Changing a nanobody against a YCII-related protein

The target was a bacterial YCII-related domain-containing protein. The site was mostly helical, with one stretch around Gly28 and Gln32, another from Lys60 to Gln73, and loop residues such as Ile37 and Ala57 alongside.

Target sequence: MAKFVAIGHYCGDVLEKRAPYRDAHLAGLQAQKEQGILITIGPTKDLTLFVAIYEAASQKVVEALVTGDPYWQNGIWTDYEIKEWIQAIG

Starting nanobody: QVQLQESGGGLVEAGGSLRLSCLGSGLTSSLLVMGWFRQAPGKEREFVASINLIYGSTNYADSVKGRFTISRDNAKNTVYLQMSSLKPEDTAVYYCAGLLLSGDYVWGQGTQVTVSS

The predicted pose of the binder on its target:
Amino acid sequence: MAKFVAIGHYCGDVLEKRAPYRDAHLAGLQAQKEQGILITIGPTKDLTLFVAIYEAASQKVVEALVTGDPYWQNGIWTDYEIKEWIQAIG
Amino acid sequence: QVQLQESGGGLVEAGGSLRLSCLGSGLTSSLLVMGWFRQAPGKEREFVASINLIYGSTNYADSVKGRFTISRDNAKNTVYLQMSSLKPEDTAVYYCAGLLLSGDYVWGQGTQVTVSS
């Protein structure tokens, strides 16, 4: 198990465009948190980026979670990067 | 431990249809994604379709889009591949595969699909 950071961008007009997908998105995130894979996630205050921290077996697992998300599937998230992350404090 | 078992393969004429099934057993709560790969003789194993078990989102290889549909039974560890408009080039051994939360893949034994012209 290792920790990963995922960072990506939201589309333009995100508040309007995400509305049909938000309930499913949040429900899936809650399930991932209950499984112990998702540590934390949220957007930046300007709503341009999302940032997430995972504890997962590999980057491939994290990528499956990000790309399976309705925000990715419906263009709410427009790109992402995933990097293995060293937790210095926490 | 997770085990996957395919069924539904066989011989079919071009233009026909088949439905493959993949039954998961064991610690199936550890499955994140299930899907299908295929391998024709002398070729590399190639991705066909997948379904995310958290969200239900699907992905397809370009070569099968519009002809194949992957689905999941609500109550189950069973995934289906409905294949339609089959072509001789779809002839292959079809493998069910699962991506586990551990990052490992689990594979079924494979089922032969043969499409005659």
């Amino acid at each position: 198990m290792a920790k990963f950071v995922a960072i990506g961008h939201y589309c333009g007009d995100v508040l309007e465009k995400r509305a049909p997908y938000r309930d499913a998105h949040l429900a899936g995130l809650q399930a991932q948190k209950e499984q112990g894979i998702l540590i934390t996630i949220g957007p930046t205050k300007d709503l341009t980026l999302f940032v997430a921290i995972y504890e997962a077996a590999s980057q491939k697992v994290v990528e499956a979670l990000v790309t399976g998300d309705p925000y990715w599937q419906n263009g709410i998230w427009t790109d992402y990067e995933i990097k293995e992350w060293i937790q210095a404090i926490g | 431990q997770v085990q996957l078992q395919e069924s539904g393969g066989g011989l079919v004429e071009a233009g026909g249809s088949l439905r493959l099934s993949c039954l998961g057993s064991g610690l199936t709560s550890s499955l994140l994604v299930m899907g299908w790969f295929r391998q024709a003789p002398g070729k590399e194993r190639e991705f066909v379709a997948s379904i995310n078990l958290i969200y239900g989102s699907t992905n397809y290889a370009d070569s099968v889009k519009g002809r194949f549909t992957i689905s999941r039974d609500n109550a189950k560890n069973t995934v289906y591949l409905q294949m339609s408009s089959l072509k001789p080039e779809d002839t292959a051994v079809y493998y069910c595969a699962g991506l586990l939360l551990s990052g490992d893949y689990v594979w079924g034994q494979g089922t032969q699909v043969t499409v005659s012209s």

Residues are numbered sequentially along each chain, not by an antibody scheme. Every structure here, and every gain, loss or tie in binding, was a computational estimate rather than a measurement. Each variant was built on the best design so far and compared with it, and only improvements were carried forward.

The first variant changed serine 102 to alanine and glycine 103 to tyrosine in the binder's CDR3. Both had grazed target Ala57, and the glycine also Ser58 and Val61. Predicted binding suffered badly, and no reliable pose emerged. A ring may not have fitted where glycine sat, though either change could have been responsible.

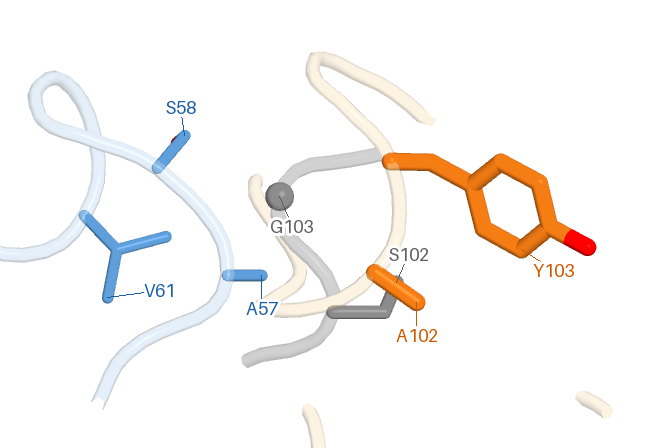
Serine 102 to alanine and glycine 103 to tyrosine, laid onto the earlier pose near target Ala57, Ser58 and Val61, with old side chains gray, new ones orange and target residues blue. The close-ups each come from a single predicted structure, whose polar contacts are dashed; the text follows the consensus of the predictions, so the two can differ.

In CDR2, asparagine 52 was changed to methionine. The asparagine had hydrogen-bonded to the backbone of target Ala64 and rested on Gly68. Modelled engagement improved, making this the best design so far. Methionine gave up the bond but reached target Leu65 as well as Gly68, which suggested that nonpolar packing was worth more here.

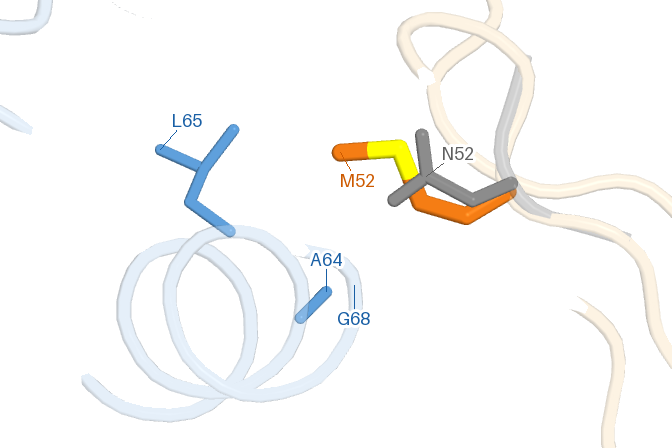
Asparagine 52 to methionine, with target Ala64, Leu65 and Gly68.

Next came isoleucine 54 to phenylalanine with tyrosine 55 to phenylalanine. Binder Ile54 had brushed target Gly28, Gln32, Gln35 and Leu65, while Tyr55 lay over Gly28 and Gly68 to Pro70, hydrogen-bonding to Gln32 and Asp69. Predicted affinity decreased sharply. Both new rings packed against the target, but the hydrogen bonds went with the tyrosine hydroxyl. That was a plausible cost, although the bulk at 54 could also have mattered.

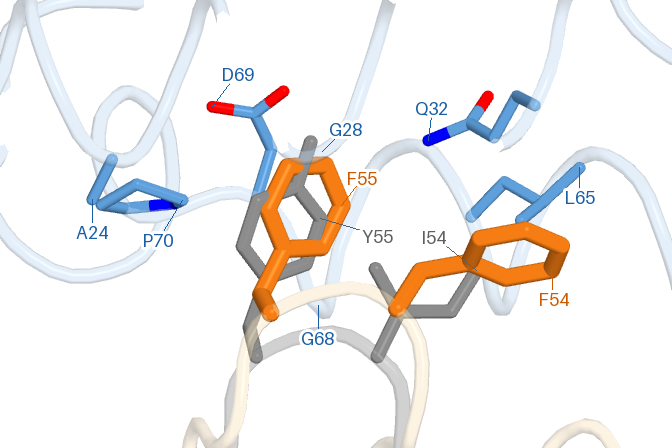
Isoleucine 54 and tyrosine 55 each to phenylalanine, with target Gly28, Gln32, Leu65 and Asp69.

Isoleucine 54 to proline was then paired with glycine 103 to histidine. The isoleucine had only its light contacts, and the glycine backbone had hydrogen-bonded to target Lys60. According to the model, binding fell steeply, with no dependable placement of the nanobody. Proline restricts a backbone and replacing glycine removes flexibility, so either loop might have been distorted.

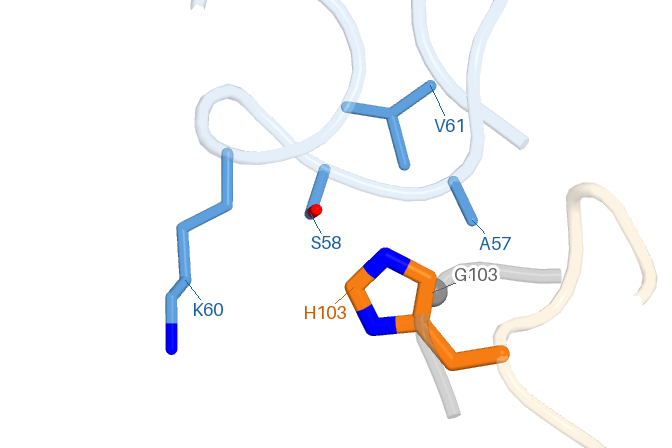
Glycine 103 to histidine, with target Ala57, Ser58, Lys60 and Val61.

Another variant took serine 57 to arginine and leucine 99 to tyrosine. Binder Ser57 had hydrogen-bonded to the backbone of target Gly68 and touched Gln73, and Leu99, in CDR3, had leaned on target Lys60. Predicted affinity sank far below the best design so far. The pose was uncertain, and crowding by either larger side chain was possible.

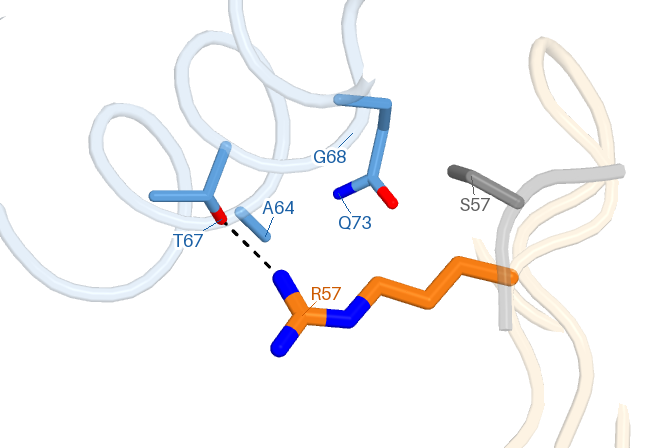
Serine 57 to arginine, with target Thr67, Gly68 and Gln73.

Leucine 100, which only skimmed target Val61, was changed to isoleucine. Computed binding suffered heavily. Isoleucine made the same faint contact, so the interface offered no explanation. Branching next to the backbone may have disturbed CDR3.

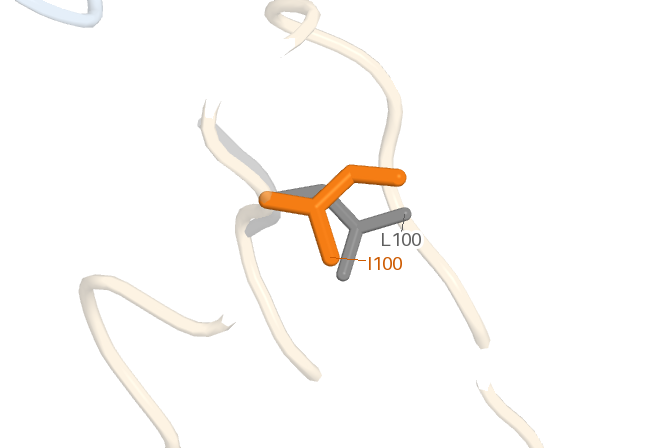
Leucine 100 to isoleucine, with no target residue near enough to draw.

Leucine 100 to valine came with serine 102 to leucine, at positions that had lightly touched target Val61 and Ala57, respectively. Predicted engagement was greatly reduced, and the complex could not be modelled with confidence. Valine branches as isoleucine does, which fitted the same idea, but the change at 102 could have contributed.

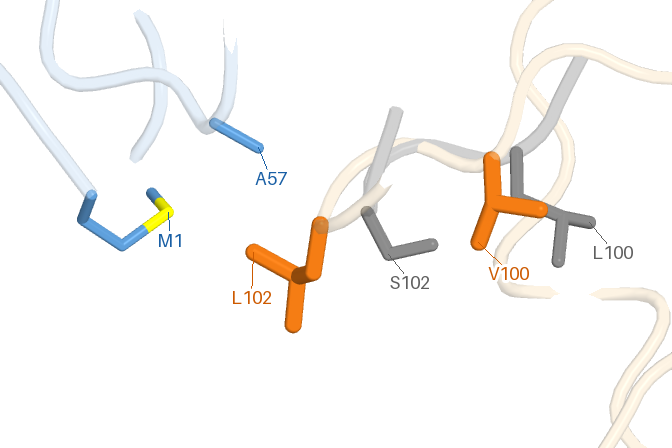
Leucine 100 to valine and serine 102 to leucine, with target Met1 and Ala57.

Methionine 52 was returned to asparagine alongside leucine 101 to valine. The methionine had covered target Leu65 and Gly68, and the leucine had sat against Ile37. Modelled affinity decreased. Both replacements made only glancing contacts, and binder Leu32 and Ser57 lost packing on target Leu65 and Gly68, respectively. The shorter side chains probably left a looser interface.

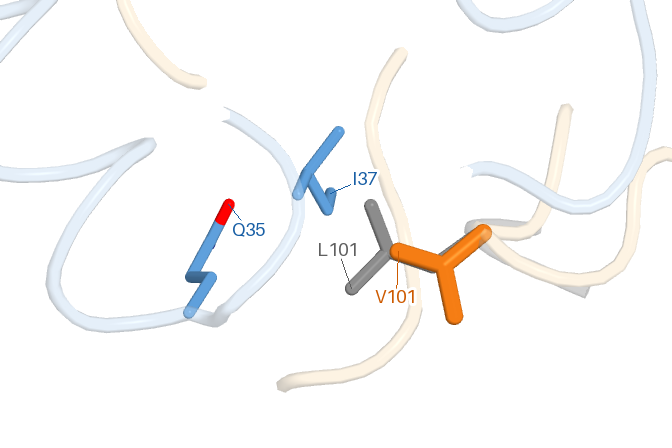
Leucine 101 to valine, with target Gln35 and Ile37.

Isoleucine 54, at the edge of target Gly28, Gln32, Gln35 and Leu65, was changed alone to glutamate. The model put binding much lower. Glutamate skimmed target Ala27, Gly28, Ala31 and Gln32 and no longer reached Leu65. This uncharged patch presumably offered little to repay a carboxylate for shedding water.

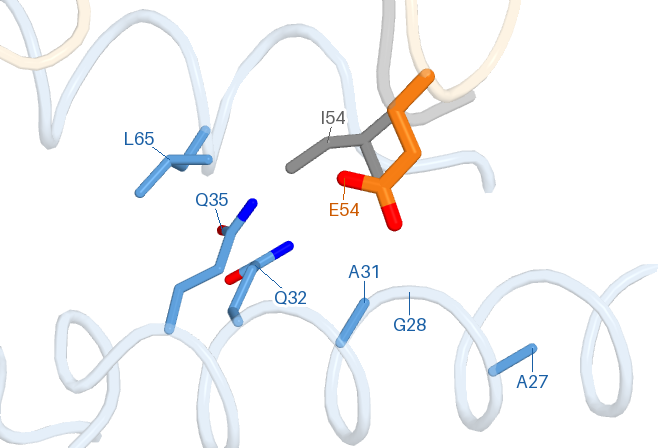
Isoleucine 54 to glutamate, with target Gly28, Ala31, Gln32 and Leu65.

The next variant combined asparagine 59 to lysine with tyrosine 105 to aspartate. Binder Asn59 had no consistent partner, and Tyr105 had lain against target Lys60. Predicted affinity rose, and this became the best design so far. Binder Asp105 formed a salt bridge with target Lys60, while Lys59 found no lasting contact. The charge pair was the likelier cause, though neither change was tested alone.

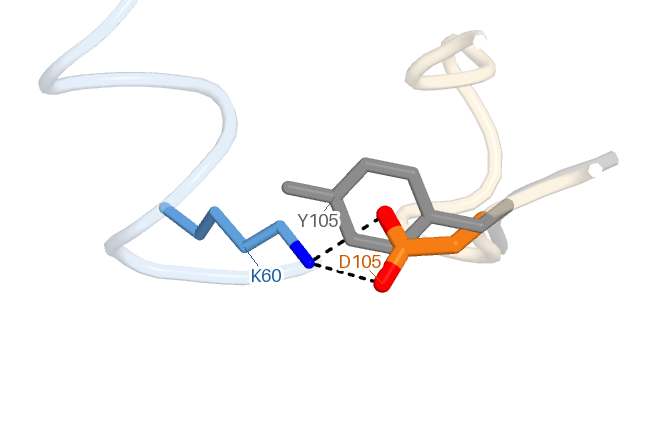
Tyrosine 105 to aspartate, with target Lys60.

Leucine 99, resting on target Lys60, was changed to tyrosine by itself. Predicted binding suffered severely. The ring touched both Lys60 and Val61, but the salt bridge from binder Asp105 disappeared, as did the packing of Leu32 on target Val61 and Ser57 on Gly68. The extra bulk seemed to win one contact by displacing others.

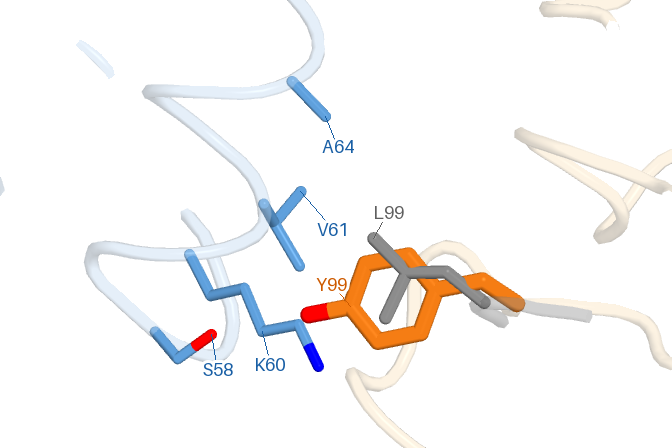
Leucine 99 to tyrosine, with target Lys60, Val61 and Ala64.

Methionine 52 to leucine was tried with serine 57 to threonine. The methionine had packed on target Leu65 and Gly68, and the serine had bonded to the Gly68 backbone and touched Gln73. Computed engagement improved, giving a new best design so far. Both replacements kept those contacts, and binder Lys59 now settled against target Thr67. Less flexible side chains with similar chemistry may have steadied CDR2, but their shares could not be separated.

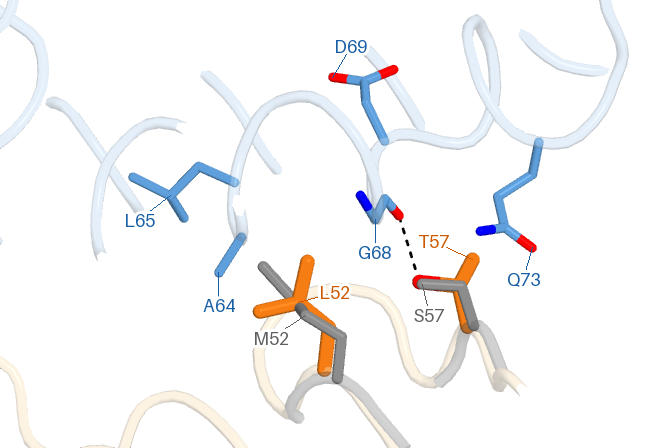
Methionine 52 to leucine and serine 57 to threonine, with target Leu65, Gly68 and Gln73.

Tyrosine 55 to serine was combined with threonine 57 to glutamine. The tyrosine had spanned target His25, Gly28 and Gly68 to Pro70, bonding to Gln32 and Asp69, and the threonine had held the Gly68 backbone. Predicted affinity dropped a long way, and no convincing pose was found. Serine was probably too short to stand in for tyrosine, and glutamine perhaps too long for the backbone bond.

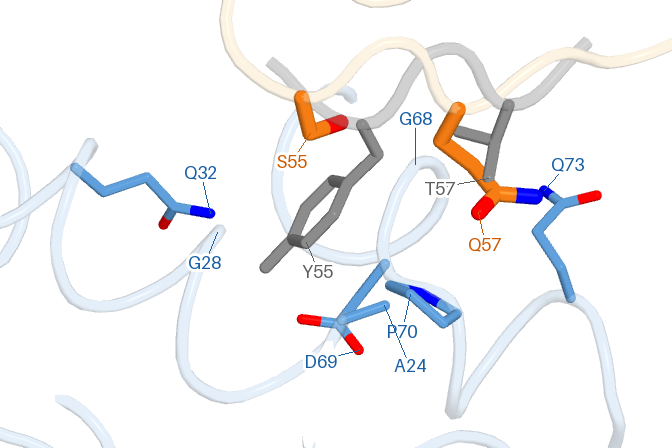
Tyrosine 55 to serine and threonine 57 to glutamine, with target Gln32, Gly68, Asp69 and Gln73.

Leucine 32 to proline, in CDR1, came with glycine 103 to leucine. Binder Leu32 had packed on target Val61 and Leu65, and the glycine had grazed Ala57, Ser58, Lys60 and Val61. In the model, binding decreased greatly and the docking became unreliable. Lost nonpolar packing or strain in either loop could have accounted for it.

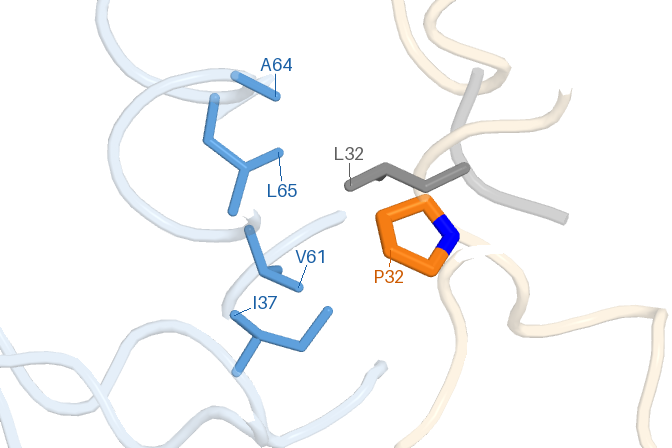
Leucine 32 to proline, with target Val61, Ala64 and Leu65.

Leucine 32, on the same Val61 and Leu65 patch, was then changed to phenylalanine. Expected affinity fell well short of the best design so far. The ring kept both contacts and added target Ala64, but binder Lys59 lost its packing and a hydrogen bond to target Thr67. The larger group may have shifted the nanobody along the site.

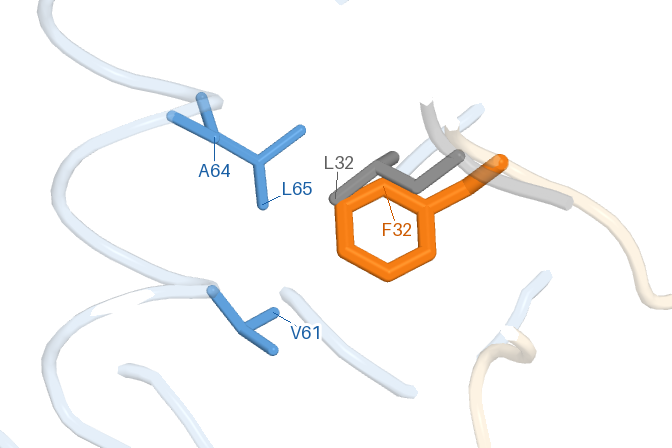
Leucine 32 to phenylalanine, with target Val61, Ala64 and Leu65.

Leucine 52 to glutamine was paired with lysine 59 to asparagine. The leucine had lain on target Leu65 and Gly68, and the lysine had bonded to Thr67. Predicted binding suffered. Glutamine traded Leu65 for a hydrogen bond to the target Ala64 backbone, and asparagine let go of Thr67, although binder Leu32 gained contact with Ala64. This fitted a nonpolar preference at 52 without isolating it.

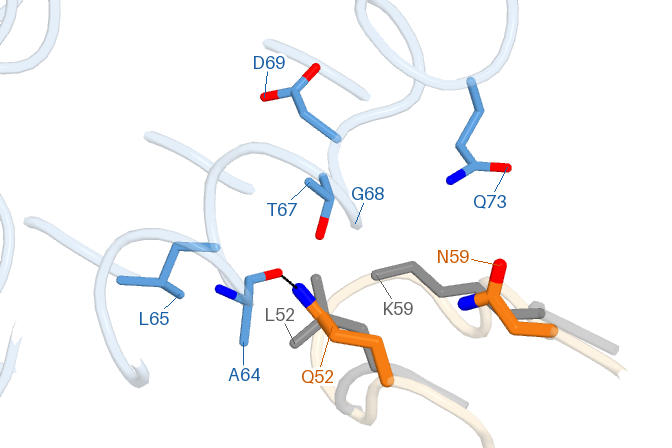
Leucine 52 to glutamine and lysine 59 to asparagine, with target Ala64, Leu65, Thr67 and Gly68.

Leucine 101, against target Ile37, was changed to isoleucine. Modelled engagement was comparable to the best design so far, so leucine stayed. Isoleucine kept the contact, suggesting that either nonpolar shape of this size would serve.

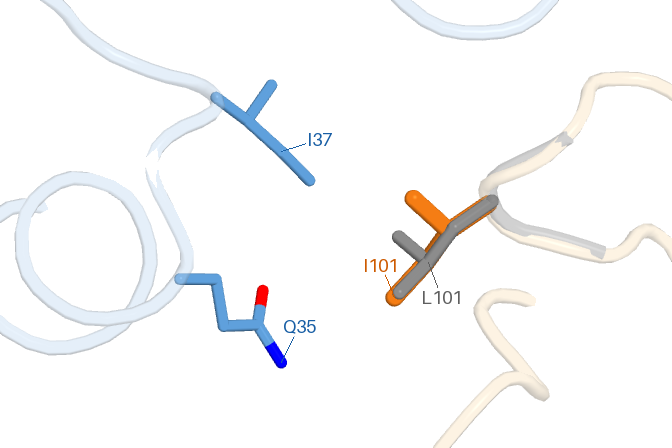
Leucine 101 to isoleucine, with target Gln35 and Ile37.

Tyrosine 55 to valine went with aspartate 105 to proline. The tyrosine had bonded to target Gln32 and Asp69 amid broad packing, and the aspartate had paired with target Lys60. Predicted affinity decreased drastically, with no trustworthy pose. Neither new side chain could make those polar interactions, so both losses may have counted.

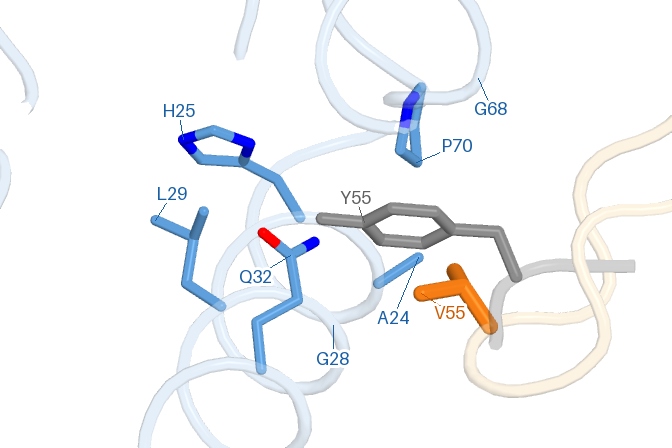
Tyrosine 55 to valine, with target His25, Gly28, Gln32, Gly68 and Pro70.

Glycine 103, lightly touching target Ala57, Ser58, Lys60 and Val61, was changed alone to proline. The model showed much weaker binding. Proline packed on Ala57 and binder Leu99 gained Val61, while Lys59 lost its packing on target Thr67. As with the other replacements here, the loop may have needed glycine's small size or backbone freedom.

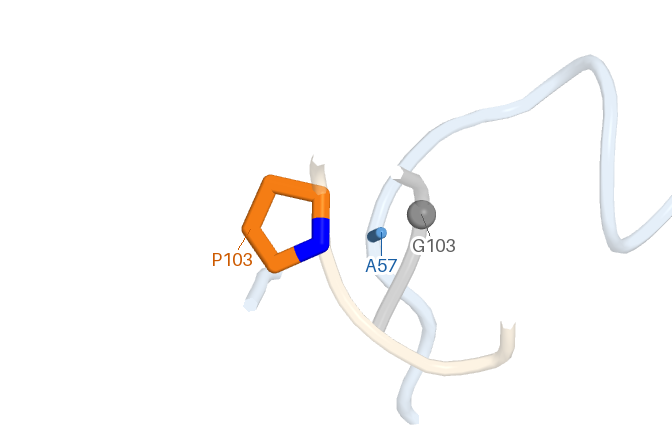
Glycine 103 to proline near target Ala57, with the old binder laid onto the new pose.

The best design overall carried asparagine 52 to leucine, serine 57 to threonine, asparagine 59 to lysine and tyrosine 105 to aspartate. It was predicted to bind far better than the start, with a confidently modelled interface.

Final nanobody: QVQLQESGGGLVEAGGSLRLSCLGSGLTSSLLVMGWFRQAPGKEREFVASILLIYGTTKYADSVKGRFTISRDNAKNTVYLQMSSLKPEDTAVYYCAGLLLSGDDVWGQGTQVTVSS

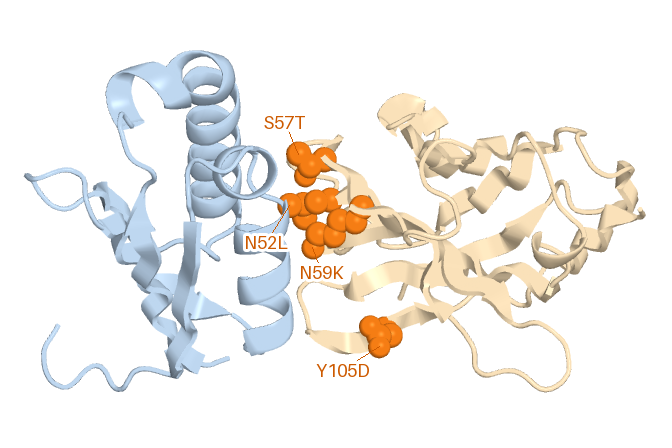
The final complex, with the target pale blue, the binder pale orange and the changed side chains as orange spheres.

The predictions favored a binder with moderately sized nonpolar side chains: Leu32 on target Val61 and Leu65, leucine or methionine at 52 on Leu65 and Gly68, Ile54 by Gly28, Leu99 on Lys60, and leucine or isoleucine at 101 on Ile37. Around these they favored binder Tyr55, with its ring and its bonds to target Gln32 and Asp69, a small hydroxyl side chain at 57 for the Gly68 backbone, Lys59 for Thr67 and Asp105 for Lys60, though these four positions were only ever changed in pairs with another. They argued against aromatic rings at binder 32 and 99, a negative charge at 54, and replacing Leu100 or Gly103, which seemed to matter despite scarcely touching the target.